Side-chain swaps in a nanobody against a UspA family protein

The binder covers a mostly helical surface on a nucleotide-binding universal stress protein of the UspA family, from Actinomycetes. A helix near the N terminus presents leucines beside a glutamate and an arginine, and a neighbouring strand supplies a tryptophan before running into the C-terminal tail. Every structure and outcome here reflects a prediction model's view of the interface, not a laboratory measurement.

Target sequence: MATRVVVATDGSLESLEAARALPGLLDAAHVEEVLVVAVLSPTAAVPFRDEIGSAGRPSPGPDPTSPSYRQEAESAVAVVAAALEGWAARVRTQVRSGSAAAEIVEAAEEFRGDLIVLASGSKGLTKTVLLGSTALRVQHSAPCSVLVWRPTRT

Starting nanobody (VHH) sequence: QVQLAETGGGLVQPGGARTLSCAASESSVRDLLMGWYRQAPGKPRELVAEIFTNGVINYGDSLKGRFTISRDNAANTVNLQMNNLAPEDTALYYCNAYEAGSGGVKQYWGQGTQVTVSS

The predicted pose of the binder on its target:
């Protein structure tokens, strides 16, 4: 059924678990290739690090497009790709930049994906009835089926 | 940083049982993807069992239901119950955890605990 699979990761544990769950959900013989995608968002909120009081040198928040963030995104896709090693015959990784949902959809279009796999938002979704905003936007615009991995409560 | 401490290893007679325990520090086991791996001499490290944050359990291919993984939130441990042990189960057993962090998922290993099955 699904032959080309896009696995989106935001570096979260939930996205890694989504990938590690795939062998129990899909038959490897029906999977042609997996593309693991991470998206660097230039508008992502930058965690405030209070270095003013401790080091006397103010530190700007992380630049989403900086080499350090790209290295982290490369590591994230590598961790997920490693989880699929030995199960899927072909696994590729890709780091994109832009709006998360838009870039995931575009990656799926370019890859000719049959299925997009992503995790729902972590604790926010378990406290509300809403899916994570990226998952909702991907479902709205996706060119193919979407599997949303959901954490169970408690 | 998460630290993992394995206990419960040792010498076991064939057919015996043993429970390994992995205590986590600096993080709750409820928030970790945790598992047990083993490495026999001359063989690659292999998955024995893992338990996802949502409670889904994944067992390694060769265990055939003799091993059971569980999470004990009160003790902050992940435990591996091993039954009907055979000499083939002799290995160094490692606890593993994945934790979400600011730079992505980080992986941690314990130092390992030896299980030796012999008469």
């Amino acid at each position: 059924m699904a032959t080309r699979v896009v696995v989106a990761t935001d570096g979260s544990l939930e996205s890694l678990e989504a990938a590690r769950a795939l062998p129990g959900l899909l038959d490897a013989a029906h999977v042609e290739e997996v593309l693991v995608v991470a998206v660097l968002s230039p508008t992502a909120a930058v965690p405030f690090r209070d270095e003013i009081g401790s080091a006397g040198r103010p530190s700007p928040g992380p630049d989403p497009t900086s080499p350090s963030y790209r290295q982290e995104a490369e590591s994230a896709v590598a961790v997920v790709a490693a989880a699929l090693e030995g199960w899927a015959a072909r696994v590729r990784t890709q780091v994109r930049s832009g709006s998360a949902a838009a870039e995931i959809v575009e990656a799926a279009e370019e890859f000719r994906g049959d299925l997009i796999v992503l995790a729902s938002g972590s604790k926010g979704l378990t406290k509300t009835v809403l899916l994570g905003s990226t998952a909702l936007r991907v479902q709205h615009s996706a060119p193919c089926s979407v599997l949303v991995w959901r954490p169970t409560r408690t | 940083q998460v630290q993992l401490a394995e206990t419960g290893g040792g010498l076991v007679q064939p057919g015996g049982a043993r429970t390994l325990s992995c205590a986590a520090s600096e993080s709750s086991v409820r928030d970790l993807l945790m598992g047990w791996y083993r490495q026999a001499p001359g063989k690659p490290r292999e998955l024995v069992a893992e338990i996802f944050t949502n409670g889904v359990i994944n067992y390694g291919d060769s265990l055939k239901g003799r091993f059971t993984i569980s999470r004990d939130n009160a003790a902050n441990t992940v435990n591996l119950q091993m039954n009907n042990l055979a000499p083939e189960d002799t290995a160094l057993y490692y606890c593993n955890a994945y934790e979400a962090g600011s730079g992505g998922v980080k992986q941690y290993w314990g130092q390992g605990t030896q299980v030796t099955v012999s008469s």

Numbering runs sequentially along each chain and follows no antibody scheme. At the start, binder L33 in CDR1 and Y98 and V105 in CDR3 cover the patch formed by target L13 and L16. In CDR2, binder E50, F52, T53 and N54 span the surface from target E17 and R20 to the tail. Each trial alters the best design so far, called the working design.

Trial 1 makes the binder swaps F52→L/N54→D. F52 lies against target E17, R20, A21 and W149, and N54 against target P151 and T152. In silico, the pair should lower affinity sharply. The variant cannot be placed reliably on the target, so its contacts are unknown. Either the lost ring or the added negative charge could be responsible.

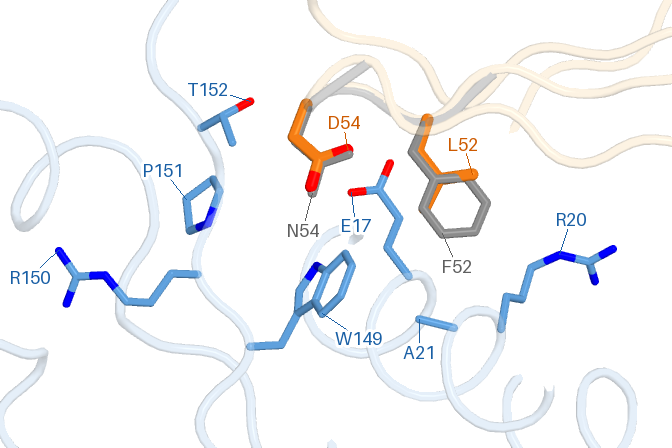
F52→L/N54→D overlaid on the earlier pose, with old side chains gray, new ones orange and target residues, including E17, W149 and P151, blue. Dashes in these pictures mark polar contacts in a single prediction; only those that persist from model to model count as bonds in the text.

Trial 2 combines D31→K/F52→Y. D31, in CDR1, only grazes target L13, while F52 sits between the target helix and W149. After these swaps, predicted affinity is much lower. No dependable pose emerges, and the effect of the charge reversal cannot be separated from that of the new hydroxyl.

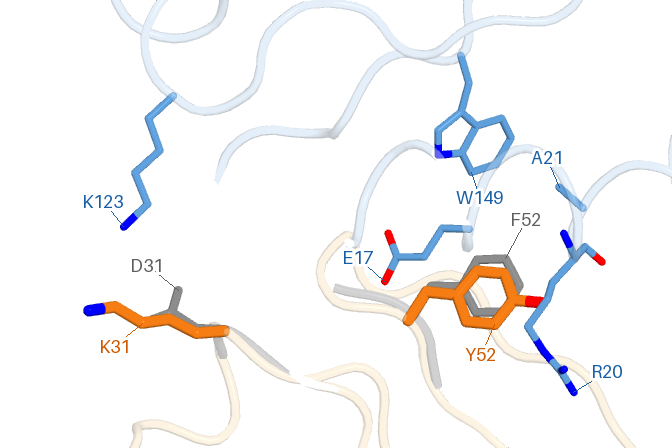
D31→K/F52→Y on the earlier pose, near target E17, K123 and W149.

Trial 3 changes CDR1 with R30→Q/L33→Y. R30 brushes target T154, and L33 rests on target L13 and L16. Binding is predicted to be greatly weakened relative to the working design. The pose is uncertain. Tyrosine may be too bulky for the leucine patch, although neither swap is tested alone.

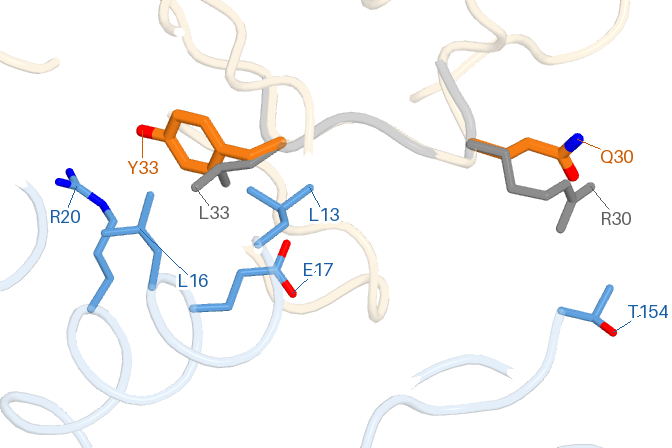
R30→Q/L33→Y on the earlier pose, with target L13, L16 and T154.

Trial 4 takes F52→L alone, replacing the ring that meets target E17, R20, A21 and W149. In silico, this should reduce affinity substantially. The model finds no convincing placement, so this swap is damaging even without its partner from trial 1. Leucine is hydrophobic too, but probably covers less of the space between helix and strand.

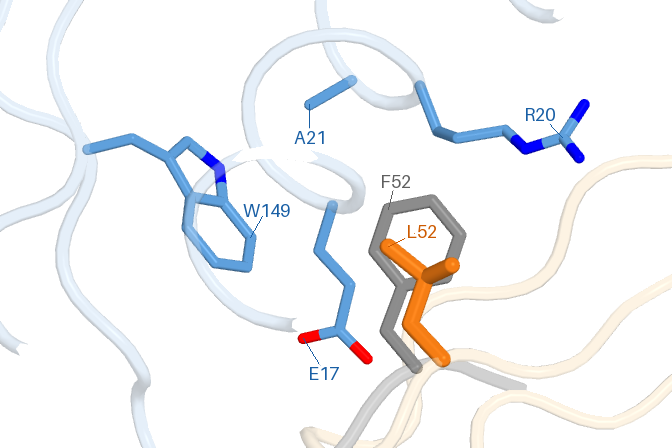
F52→L among target E17, R20, A21 and W149.

Trial 5 introduces E50→W/F52→Q. E50 forms a salt bridge with target R20, which F52 also touches. With both swaps, computed affinity is far lower. No reliable contacts can be read. Losing the arginine's charge partner along with the adjacent ring is a plausible cause, as is crowding by the new tryptophan.

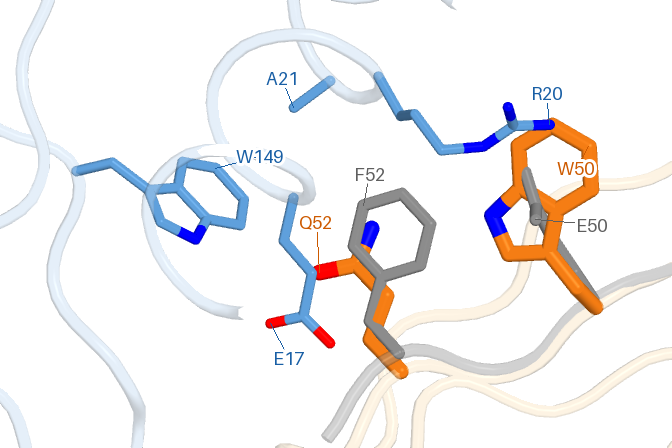
E50→W/F52→Q superimposed on the earlier pose, beside target R20 and W149.

Trial 6 tests F52→Y alone, adding a hydroxyl to the ring beside target A21 and W149. The prediction is for much weaker binding than in the working design. The variant has no well-defined pose. Being aromatic is apparently not enough here, and the hydroxyl may lack room or a hydrogen-bond partner.

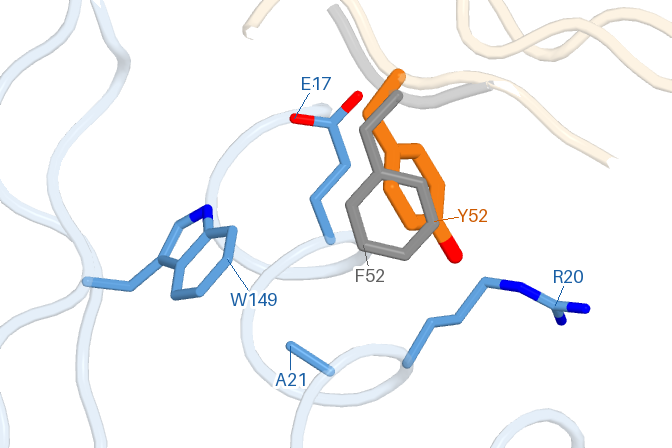
F52→Y on the earlier pose, amid target E17, R20, A21 and W149.

Trial 7 makes the opposite chemical change in CDR3, Y98→F, where the tyrosine leans on target L16. In silico, the swap should cost a great deal of affinity. The placement becomes unreliable. Phenylalanine could pack against leucine just as well, so the starting contacts do not explain why the hydroxyl matters.

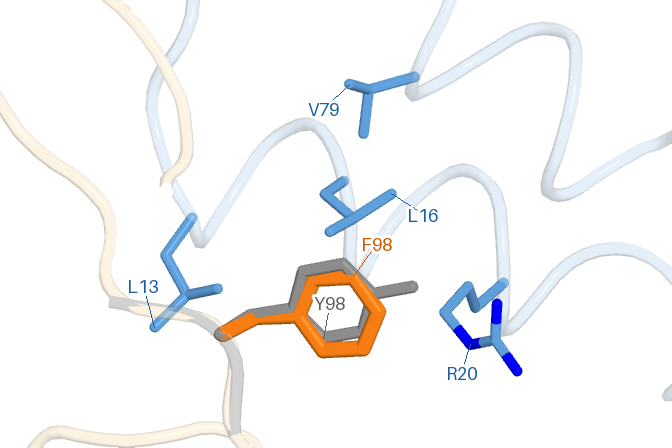
Y98→F on the earlier pose, with target L13, L16, R20 and V79.

Trial 8 makes N58→R at a CDR2 position that has no consistent contact with the target. After the swap, predicted affinity is much higher, and the variant becomes the working design. R58 hydrogen-bonds to the backbone of target R20 and lies against target P23. Binder Y98 gains contact with target R20, while binder L33 loses target L16. The longer side chain seems to reach surface that asparagine cannot, outweighing the positive charge it brings close to target R20. Binder E50 may help offset that repulsion.

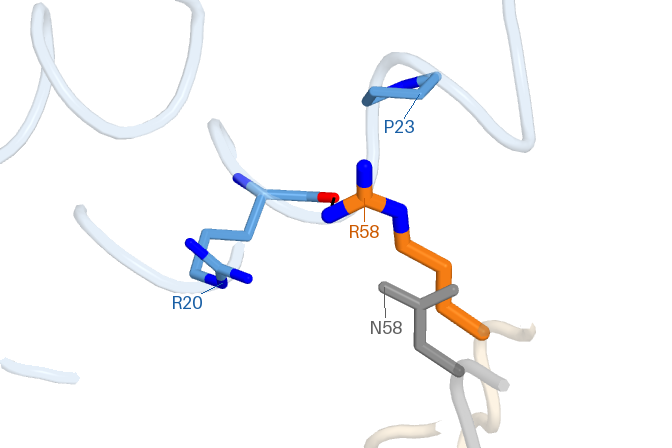
N58→R beside target R20 and P23.

Trial 9, with R58 carried forward, makes A100→P/G104→A in CDR3. A100 only skims target L13, and G104 target G11. Modelled binding is greatly weakened against the new working design. No trustworthy pose results. Such light contacts explain little, but both swaps restrict the backbone and may disfavor the loop's bound shape.

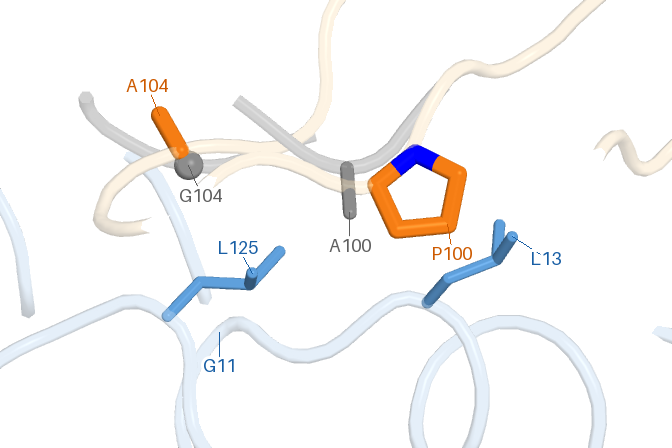
A100→P/G104→A on the earlier pose, near target G11, L13 and L125.

Trial 10 pairs E50→D/N54→I. E50 holds the salt bridge to target R20. N54 now touches target W149, P151 and T152 and hydrogen-bonds to the backbone of target R150. In silico, the pair should lower affinity steeply. The new contacts are unresolved. Aspartate keeps the charge but may fall short of the arginine, and isoleucine's side chain cannot hydrogen-bond; either could matter.

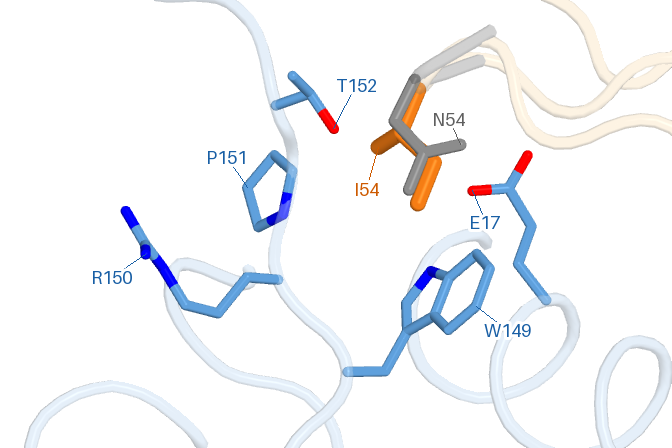
N54→I on the earlier pose, alongside target W149, R150, P151 and T152.

Trial 11 makes F52→L/A100→G. F52 still contacts target E17, R20, A21 and W149, and A100 just reaches target L13. After these swaps, expected affinity is lower. L52 keeps target E17 and W149 but loses R20 and A21, consistent with poorer filling of the site, and G100 stays marginal. Binder Y98 gains a hydrogen bond to target R20 as framework Y37 loses one. Binder N54 loses its bond to target R150, and binder R58 its contact with target P23. A pose survives, unlike in trial 4, perhaps because R58 supplies another anchor, though G100 also differs.

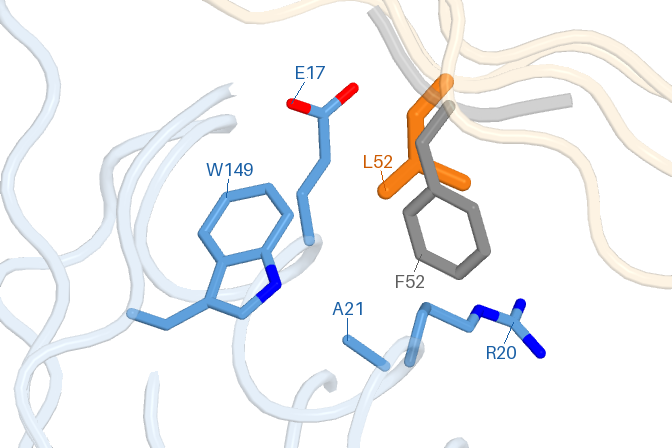
F52→L with target E17, R20, A21 and W149 drawn.

Trial 12 joins F52→Y/V105→S. F52 adjoins target W149 and the helix, and V105 covers target S12, L13 and L16. The prediction is a large loss of binding relative to the working design. The model settles on no clear pose. Tyrosine is already poorly tolerated in trial 6, and serine may additionally leave the target leucines uncovered.

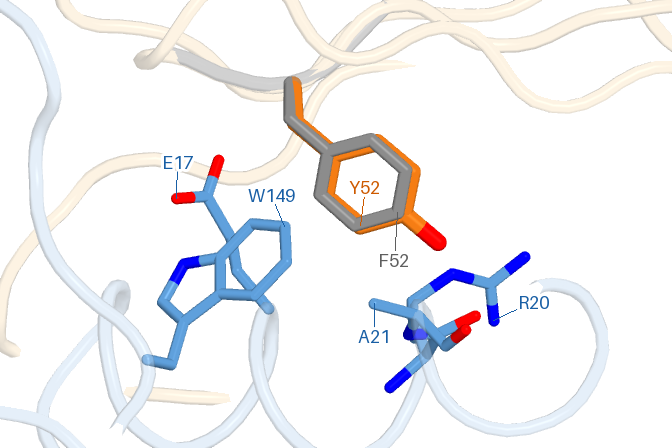
F52→Y overlaid on the earlier pose, near target E17, R20 and W149.

Trial 13 makes T53→N/V105→D. T53 hydrogen-bonds to target E17 through both backbone and side chain, while V105 sits on the leucine patch. In silico, these swaps should weaken affinity severely. The bound arrangement is uncertain. Burying a carboxylate against leucines is generally costly, and asparagine may disturb the bonds to the glutamate, but the two effects are not separated.

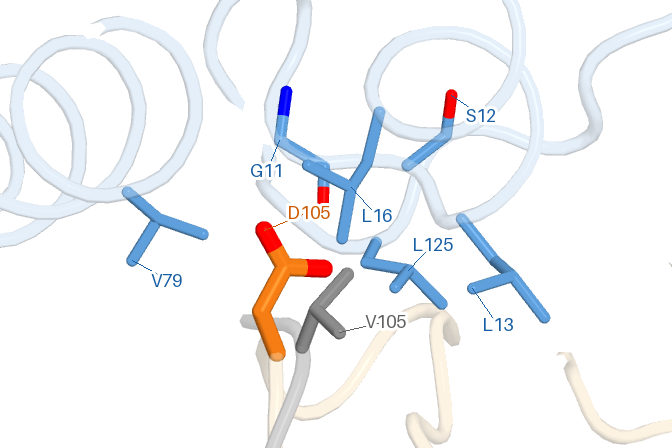
V105→D on the earlier pose, among target S12, L13, L16 and V79.

Trial 14 makes F52→Q alone, exchanging the ring against target E17, R20, A21 and W149 for a flexible amide. After the swap, computed affinity is far lower. No reliable pose is found. Glutamine by itself probably leaves too little nonpolar cover over target A21 and W149.

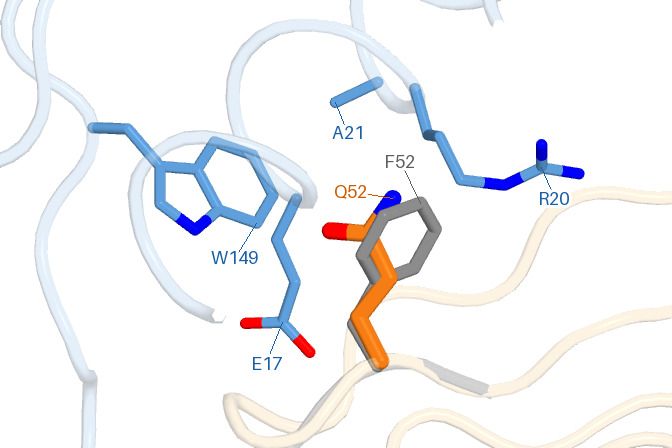
F52→Q on the earlier pose, with target E17, R20, A21 and W149.

Trial 15 combines F52→Q/V56→Y. Both old CDR2 residues touch target W149, and F52 also meets the helix. Predicted binding is improved relative to the working design, and both swaps are kept. Q52 contacts target E17 and W149, hydrogen-bonding to the backbone of the former and the side chain of the latter. Y56 covers target A21 and W149. Binder L33 regains target L16, binder E50 packs against target R20, and binder N54 leaves target W149.

Comparison with trial 14 shows that Y56 makes the difference when position 52 is glutamine. Its ring plausibly takes over the nonpolar packing, letting the amide satisfy nearby polar groups. Whether Y56 would help beside F52 is untested.

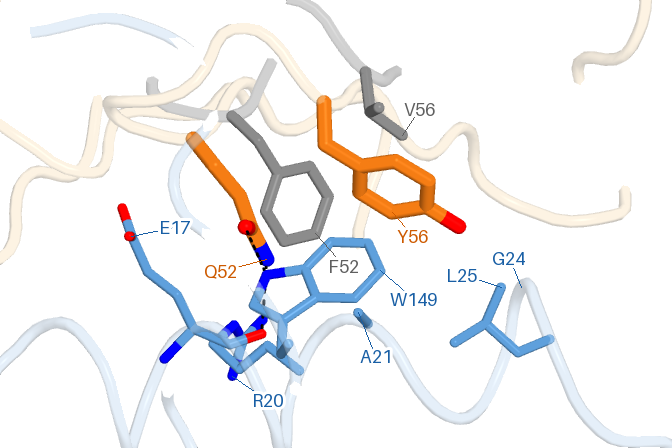
F52→Q/V56→Y among target E17, A21, G24 and W149.

Trial 16 makes N54→S/G101→T. N54 now touches target P151 and bonds through its backbone to target T152, while G101 in CDR3 has no persistent contact. In silico, the pair should raise affinity, and both swaps are retained. S54 keeps target P151 and uses its backbone to hydrogen-bond with target T154, including a backbone-to-backbone link. Binder Y56 trades target A21 for P151, and T101 remains without a stable contact. The smaller serine may let the tail settle against CDR2, but an indirect effect of T101 on CDR3 cannot be excluded.

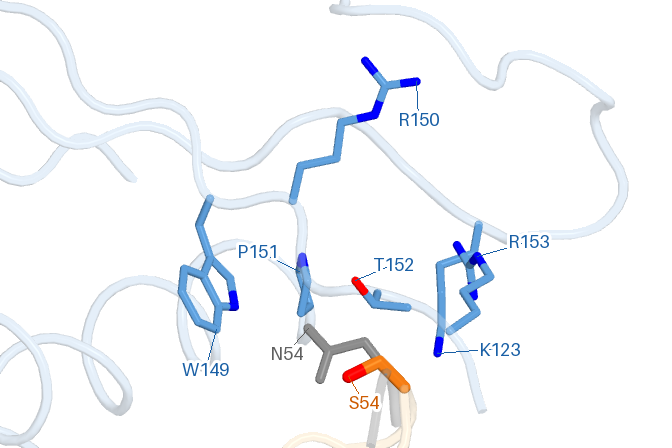
N54→S near target W149, P151, T152 and R153.

The best design overall carries F52→Q/N54→S/V56→Y/N58→R/G101→T. Its interface is modelled with confidence, and it is predicted to bind far better than the starting nanobody.

Final sequence: QVQLAETGGGLVQPGGARTLSCAASESSVRDLLMGWYRQAPGKPRELVAEIQTSGYIRYGDSLKGRFTISRDNAANTVNLQMNNLAPEDTALYYCNAYEATSGGVKQYWGQGTQVTVSS

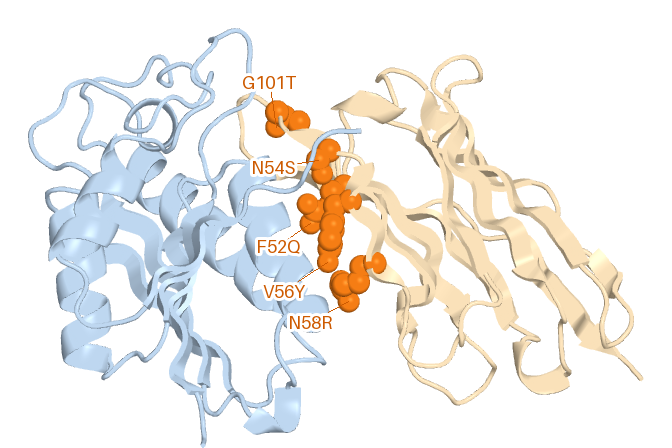
The whole final complex, with the target pale blue, the binder pale orange and side chains that differ from the start as orange spheres.

The predictions favor a binder that covers the target's leucine patch while satisfying the charged residues beside it. Binder L33, Y98 and V105 provide the cover over target L13 and L16, suggesting moderate aliphatic side chains at 33 and 105, with tyrosine preferred to phenylalanine at 98. Target E17 takes hydrogen bonds from binder T53. Target R20 is met by a glutamate at binder position 50, a hydrogen bond from binder Y37 and, at its backbone, the long arginine at 58, which gives the clearest predicted gain from a single swap. Target W149 appears to need an aromatic neighbour, either binder F52 or, better, Y56 accompanied by Q52. A small polar residue at binder position 54 suits the tail.

The predictions disfavor leucine or tyrosine at binder position 52, and glutamine there without the ring at 56. On the weaker evidence of paired swaps, they also argue against bulk at 33, a shorter or uncharged residue at 50, asparagine at 53, aspartate or isoleucine at 54, polar residues at 105, and stiffening CDR3 at 100 and 104.